User: A lysine sits on a helix just beyond a run of acidic residues at this site on the AMP-binding protein from Syntrophomonadaceae bacterium. How does the nanobody meet it?

Target: MQSENLAAMIHSQVRKYADRKQNALHYKEGDEWKGISWKEFGERIDNAAKGLLELGAKEGEMIAIYSENRPEWVICDYAIMSIKCATVAIYATNTAEQAEYIVDDSRSKIIFVDGQYQYDNVMKFYKGNTKIGRVIVFDKSVKIDENDEHIMYIDDLYELGRKSKKDA

Starting nanobody: EVKLVESGGGLVQPGGSLRLSCAASGSNFNRLTVGWYRQTPGKQRDLVADIFMTGLTNYGDSVKGRFTISRDNTKNTVYLQMNSLKPEDTAVYYCYGYRAGGPPYWGQGTQVTVSS

Modelled complex:
Amino acid sequence: MQSENLAAMIHSQVRKYADRKQNALHYKEGDEWKGISWKEFGERIDNAAKGLLELGAKEGEMIAIYSENRPEWVICDYAIMSIKCATVAIYATNTAEQAEYIVDDSRSKIIFVDGQYQYDNVMKFYKGNTKIGRVIVFDKSVKIDENDEHIMYIDDLYELGRKSKKDA
Amino acid sequence: EVKLVESGGGLVQPGGSLRLSCAASGSNFNRLTVGWYRQTPGKQRDLVADIFMTGLTNYGDSVKGRFTISRDNTKNTVYLQMNSLKPEDTAVYYCYGYRAGGPPYWGQGTQVTVSS
């Protein structure tokens, strides 16, 4: 109920401010502040949501985010809510054992990870007893197994959503 | 760096079929979006079809139902099966590929001519 109202409010703001120069988000990269426009914010949310549907996310499922605060966390949280799923937050500093417990307890099939630390921890249990079948990595500098089709960067998810004909 | 080489073009009668192939080398093919554009003289290149790394396909409106794209990751090859060919399908067909966020790579093109 509340997530549906919040998602509708965000989509309304995106429609209202899409042509403006103002940014929806600001973040620091090195010594510089950078912005994401309301238009880009809405597009990324929609694309992530559609990408999750293409990966098999079902209404009522929990999807884990194992990350520091960053723009992608907010985008993916809203995308998860817009497809009537729920976010399971895993603190970026949690150990692999703590992350595994949370993933197993939530029965999450999809996990977002921030950087190399979170990625490496998930790889310790990824093919074990948990239900995780998809790993999506925020930081492009993370060295992933390029031959594992179930591991992708966030830009791959956005592209999947952009090409999808599903409705979010 | 990705290199793309097309084959399978030629002359065919209206209503006929052709199968185009595009062999890729130089990069992890599994991560590429790969597909086909076509171009007639004096016009822009138009999307024919592409296939994402997950297998999701997209088709241009004029070829839906007649053309089928597929990929074989073990052979680093993308295929375009073209059925029910029409004279307006006559064009140079270019293989293309890209990774999300990266630049596109293009083949040299193969001529397809549909004529009586």

Expert: That lysine, target K163, forms a salt bridge with binder D50 in CDR2, numbering each chain sequentially. CDR2 and CDR3 lie against its helix, while CDR1 meets the target loop around E146. All structures and binding changes here are predictions, not measurements. Each mutant is compared with the baseline, the best design so far.

User: Binder F52 in CDR2 rests on target D156, E159 and L160. A colleague thinks F52W binds more poorly. Is that so?

Expert: Yes, predicted binding is far poorer. No reliable pose emerges, so the cause is uncertain, but the larger indole may not fit against the helix.

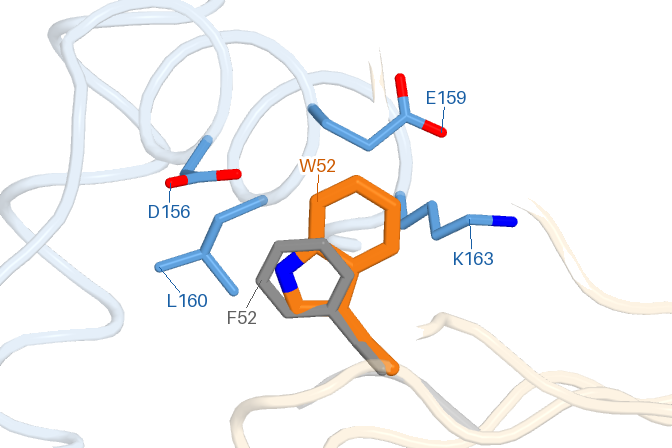
F52W overlaid on the earlier pose near D156, E159, L160 and K163, with the old side chain gray, the new orange and target residues blue. Here and below, any dashes link polar atoms that lie close in one sampled model; a bond that most other predictions lack is treated as absent in the text.

User: In CDR1, N30 grazes target N147. R31 hydrogen-bonds to the backbone of D145, E146, D148 and I151, and packs and pairs with E146. Tighter or looser after N30Y/R31M?

Expert: Much looser in the prediction, with no dependable pose. Methionine cannot replace arginine's charge or hydrogen bonds, a plausible cause, though tyrosine may contribute.

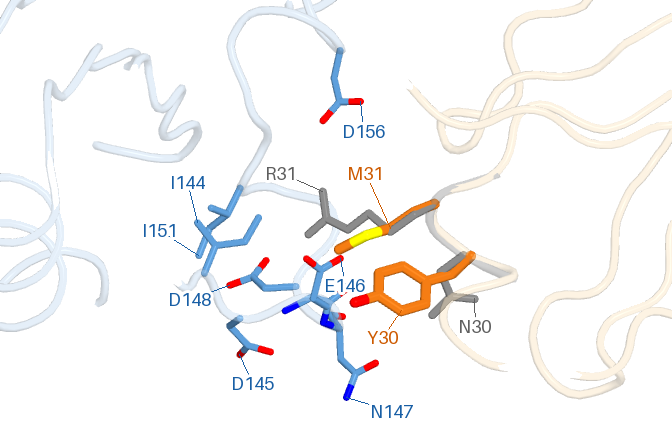
N30Y/R31M overlaid on the earlier pose near target D145, E146, N147 and D148.

User: R31N/L56V changes that loop-binding arginine and a CDR2 leucine touching target E54, L160 and K163. Gain, loss or wash?

Expert: A large predicted loss, without a trustworthy pose. Both side chains become shorter and may no longer reach their partners, but their effects cannot be separated.

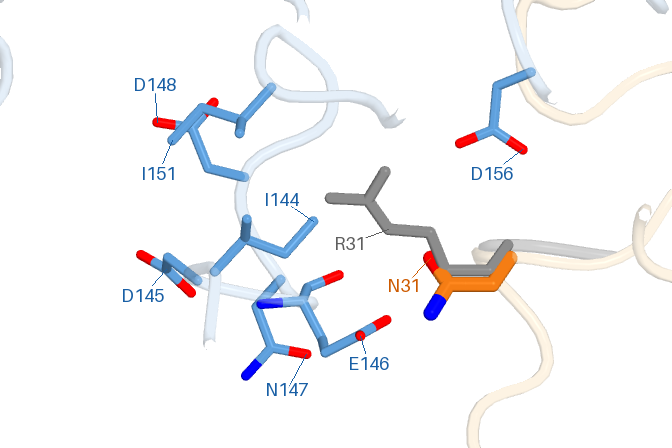
R31N overlaid on the earlier pose near target D145, E146, D148 and I151.

User: D50V replaces the aspartate paired with target K163. Does binding go down?

Expert: Yes, computed binding falls sharply, and no convincing pose remains. Valine cannot balance the lysine's charge, which suggests the salt bridge is an anchor.

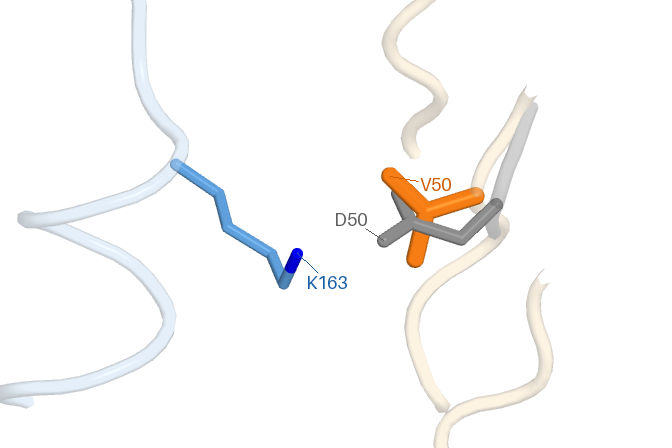
D50V overlaid on the earlier pose near target K163.

User: Back to N30, which only brushes target N147. Will N30R let the binder engage more strongly?

Expert: Yes, more strongly in the prediction, and this mutant becomes the baseline. R30 packs against N147. Its reach probably helps, and positive charge should suit this acidic loop.

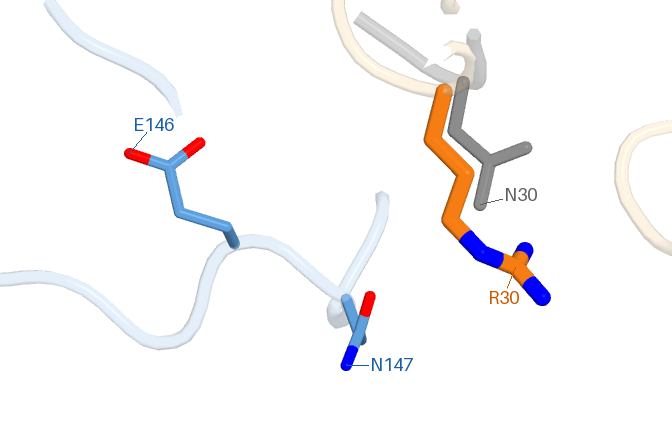
N30R beside target E146 and N147.

User: In CDR2, T54 leans on target L160, and L56 on E54, L160 and K163. Is T54A/L56E favourable?

Expert: No, it is predicted to be very unfavourable. A54 merely skims R134, E149 and H150, while E56 touches E54 and pairs with R134. Contacts rearrange elsewhere too: binder R30 pairs with E149, and F52 leaves E159. The new salt bridges apparently cannot make up for lost packing on L160.

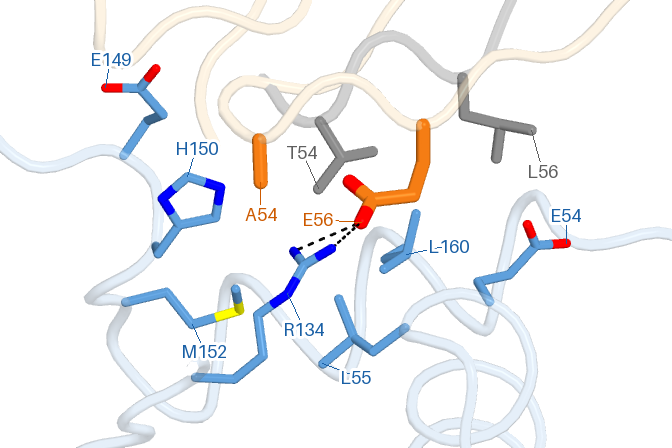
T54A/L56E with target E54, R134, E149, H150 and L160.

User: R31 holds the target's E146 loop and D50 pairs with K163. My colleague expects R31N/D50Y to trail the baseline. Do you agree?

Expert: Yes, modelled binding is far weaker, with no credible pose. Removing charged partners from both the loop and the helix is the likely reason.

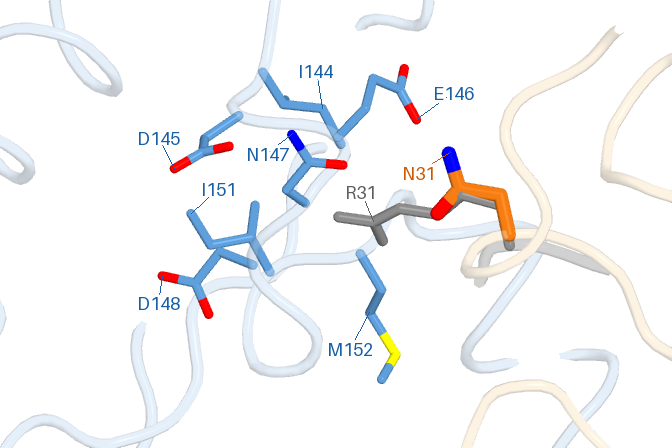
R31N overlaid on the earlier pose near target D145, E146, D148 and I151.

User: N28 in CDR1 packs on target E146 and hydrogen-bonds to its backbone and to N147. N58 in CDR2 hydrogen-bonds to K165. Tighter or looser with N28P/N58D?

Expert: Predicted tighter, so both substitutions join the baseline. P28 makes no lasting contact, and D58 only grazes K163 and K165. Binder F52 gains packing on K163, while Y98 loses its hydrogen bond there. These contacts hardly explain the gain. Proline may stiffen CDR1, or aspartate may complement the lysines.

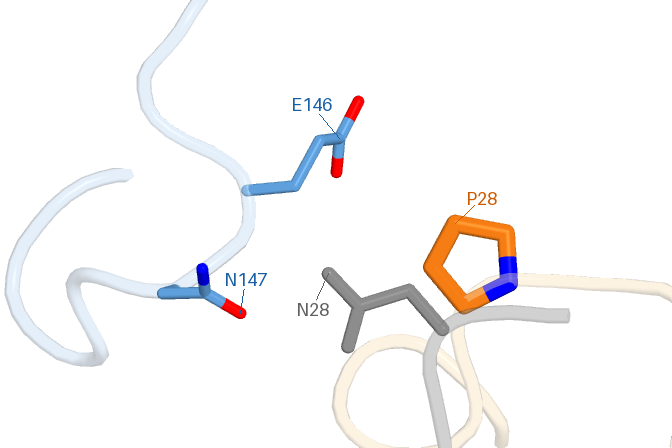
N28P beside target E146 and N147.

User: R99 in CDR3 forms a salt bridge with target E146. Is R99Y a gain, loss or wash?

Expert: A predicted gain, and it is carried forward. Y99 has no persistent target contact, but CDR1 rearranges. R30 leaves N147, packs on D148 and bonds to the backbone of E146 and D148, while R31 releases the backbone of D145 and E146. Removing a competing arginine may let CDR1 settle better.

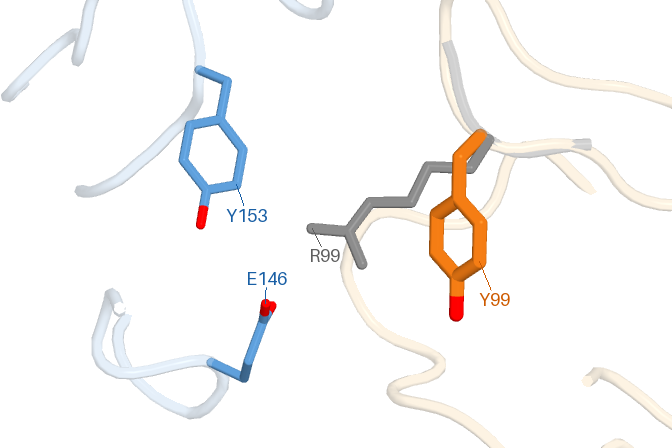
R99Y with target E146 and Y153.

User: R30 now bonds to the backbone of target E146, D148 and I151 and packs on D148 and E149. R31 lies on I144 and Y153 and pairs with E146 and D156. Does binding drop after R30N/R31M?

Expert: Yes, steeply in the prediction. The pose shifts, with N30 hydrogen-bonding to N147 and M31 packing on I144, E146 and Y153. Packing alone seems a poor replacement for the salt bridges and backbone bonds.

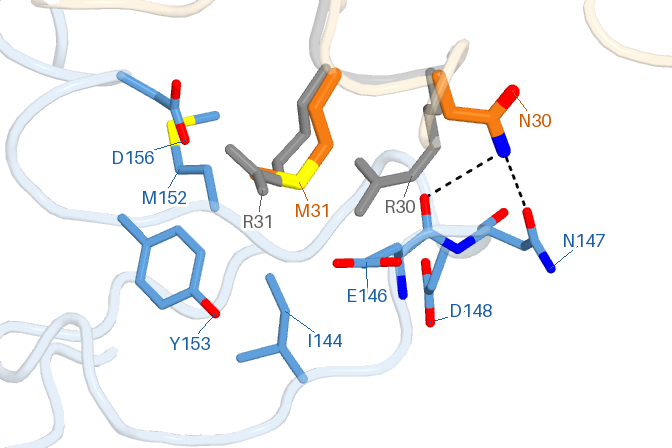
R30N/R31M with target I144, E146, N147, Y153 and D156.

User: R30K changes only the arginine holding the target loop's backbone. Will it engage more strongly?

Expert: No, it is expected to bind less strongly. K30 packs on N147 and bonds to its backbone instead. Since the charge is preserved, arginine's advantage probably lies in its broad guanidinium group, which can bridge several backbone carbonyls.

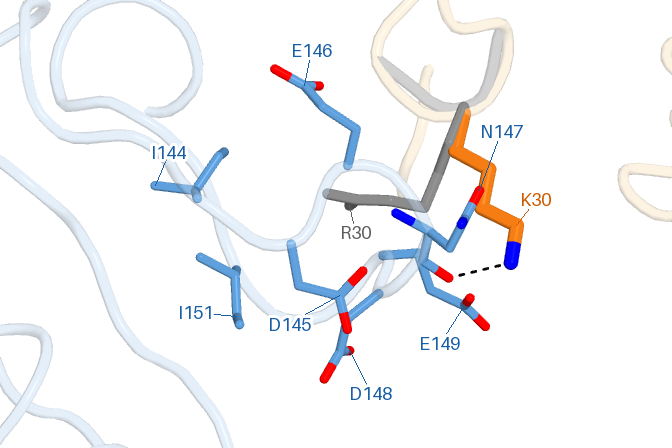
R30K beside target E146, N147, D148, E149 and I151.

User: D50 pairs with target K163, and F52 covers D156, E159, L160 and K163. Is D50R/F52Y a favourable change?

Expert: No, the prediction is strongly unfavourable and gives no reliable pose. Arginine could repel K163, and tyrosine's hydroxyl could crowd the helix, but neither effect is isolated.

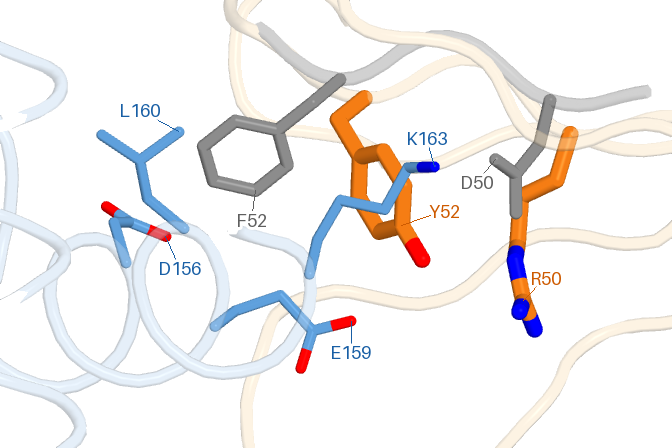
D50R/F52Y overlaid on the earlier pose near target D156, E159, L160 and K163.

User: F52K/T54I replaces that helix-covering ring and the threonine on target L160. Is it a poorer binder, as my colleague suspects?

Expert: Yes, far poorer as modelled. K52 packs on E159, L160 and K163 and pairs with E159, I54 touches E54, L55 and L160, and binder R30 gains a salt bridge to E146. Losing the flat ring may outweigh all this, though isoleucine could share the blame.

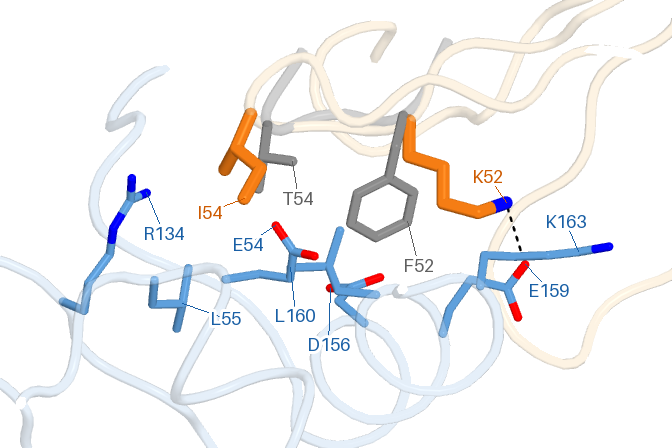
F52K/T54I with target E54, L55, E159, L160 and K163.

User: R31 packs on target I144 and Y153 and pairs with E146 and D156. Tighter or looser after R31N alone?

Expert: Much looser, by prediction. N31 scarcely reaches D156, and binder R30 picks up packing on N147. This single substitution suggests position 31 needs length and positive charge to link the loop and helix.

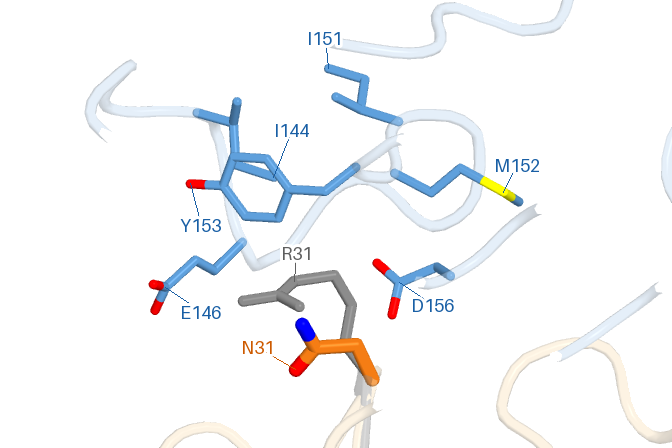
R31N with target I144, E146, Y153 and D156.

User: F52 contacts target D156, E159, L160 and K163 in this baseline. Is F52W here a gain, loss or wash?

Expert: A large computed loss. W52 touches the same residues, so the contacts do not explain it. As before, the bigger ring may fit poorly.

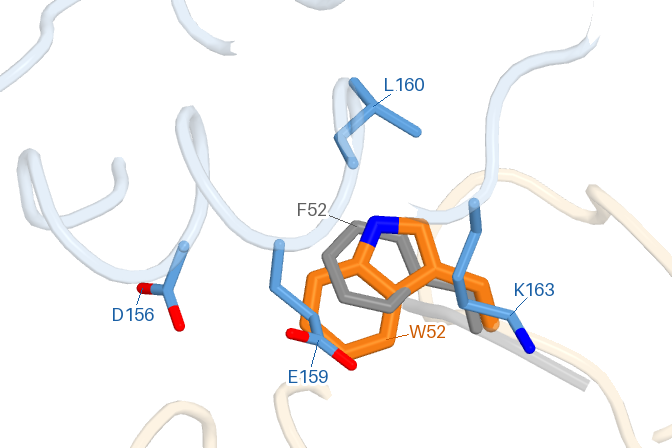
F52W against target D156, E159, L160 and K163.

User: F52D puts an aspartate where the ring meets that same target helix. Does binding go down?

Expert: Yes, predicted binding drops a long way. D52 only brushes L160 and K163, although binder R30 gains a salt bridge to E146. Aspartate sacrifices packing and probably repels D156 and E159.

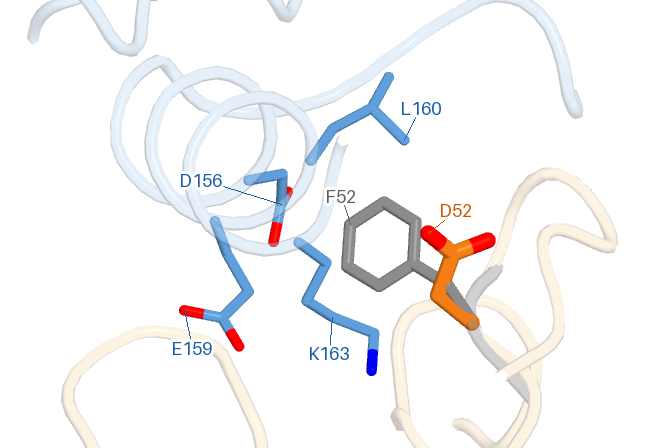
F52D beside target D156, E159, L160 and K163.

User: R31 links target E146 and D156, and T54 rests on L160. Will R31Y/T54L engage more strongly?

Expert: No, far less strongly in the model. Y31 packs on I144 and bonds to the backbone of D148 and I151, which R30 releases. L54 touches E54 and L160. Binder D58 gains salt bridges to K163 and K165, and Y98 a hydrogen bond to R162. Losing R31's charge pairs and displacing R30 probably cost more, though leucine's share is unknown.

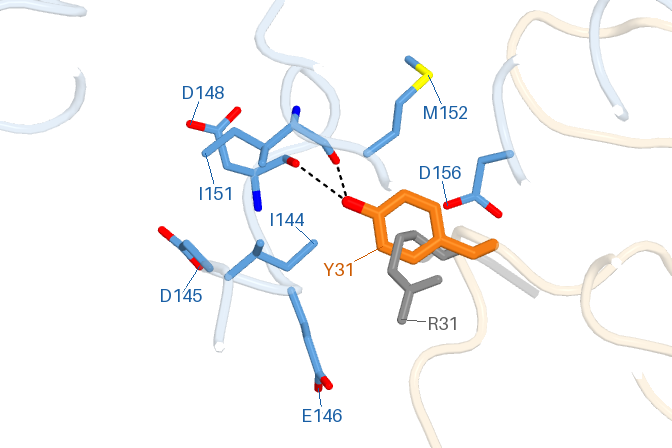
R31Y with target I144, E146, D148, I151 and D156.

User: Which design comes out best?

Expert: The N28P/N30R/N58D/R99Y mutant, with a confidently modelled interface and far better predicted binding than the start.

Final nanobody: EVKLVESGGGLVQPGGSLRLSCAASGSPFRRLTVGWYRQTPGKQRDLVADIFMTGLTDYGDSVKGRFTISRDNTKNTVYLQMNSLKPEDTAVYYCYGYYAGGPPYWGQGTQVTVSS

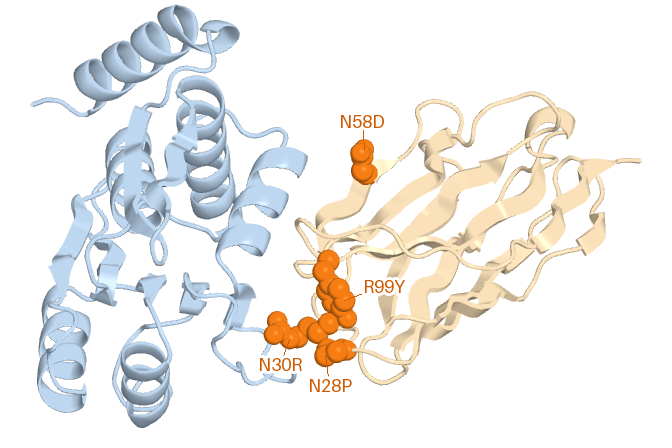
The final complex, with the target pale blue, the binder pale orange and side chains that differ from the start as orange spheres.

User: What does this target want from a binder?

Expert: The predictions favour arginines at binder positions 30 and 31. R30 holds the backbone of the target's acidic loop, while R31 lies on I144 and Y153 and pairs with E146 and D156. Against the helix, they favour aspartate at 50 for K163 and phenylalanine at 52 for packing across D156, E159, L160 and K163.

Binder T54 on target L160 and L56 on K163 look worth keeping, though neither is changed alone. M53, Y98 and A100 add helix contacts but are untested. Tyrosine is preferred to arginine at 99, apparently indirectly, and P28 and D58 are supported only as a pair.

The predictions argue against lysine at 30, an uncharged residue at 31, losing the acid at 50, and a bulkier or charged residue at 52. New salt bridges elsewhere do not rescue the mutants that give up these core contacts.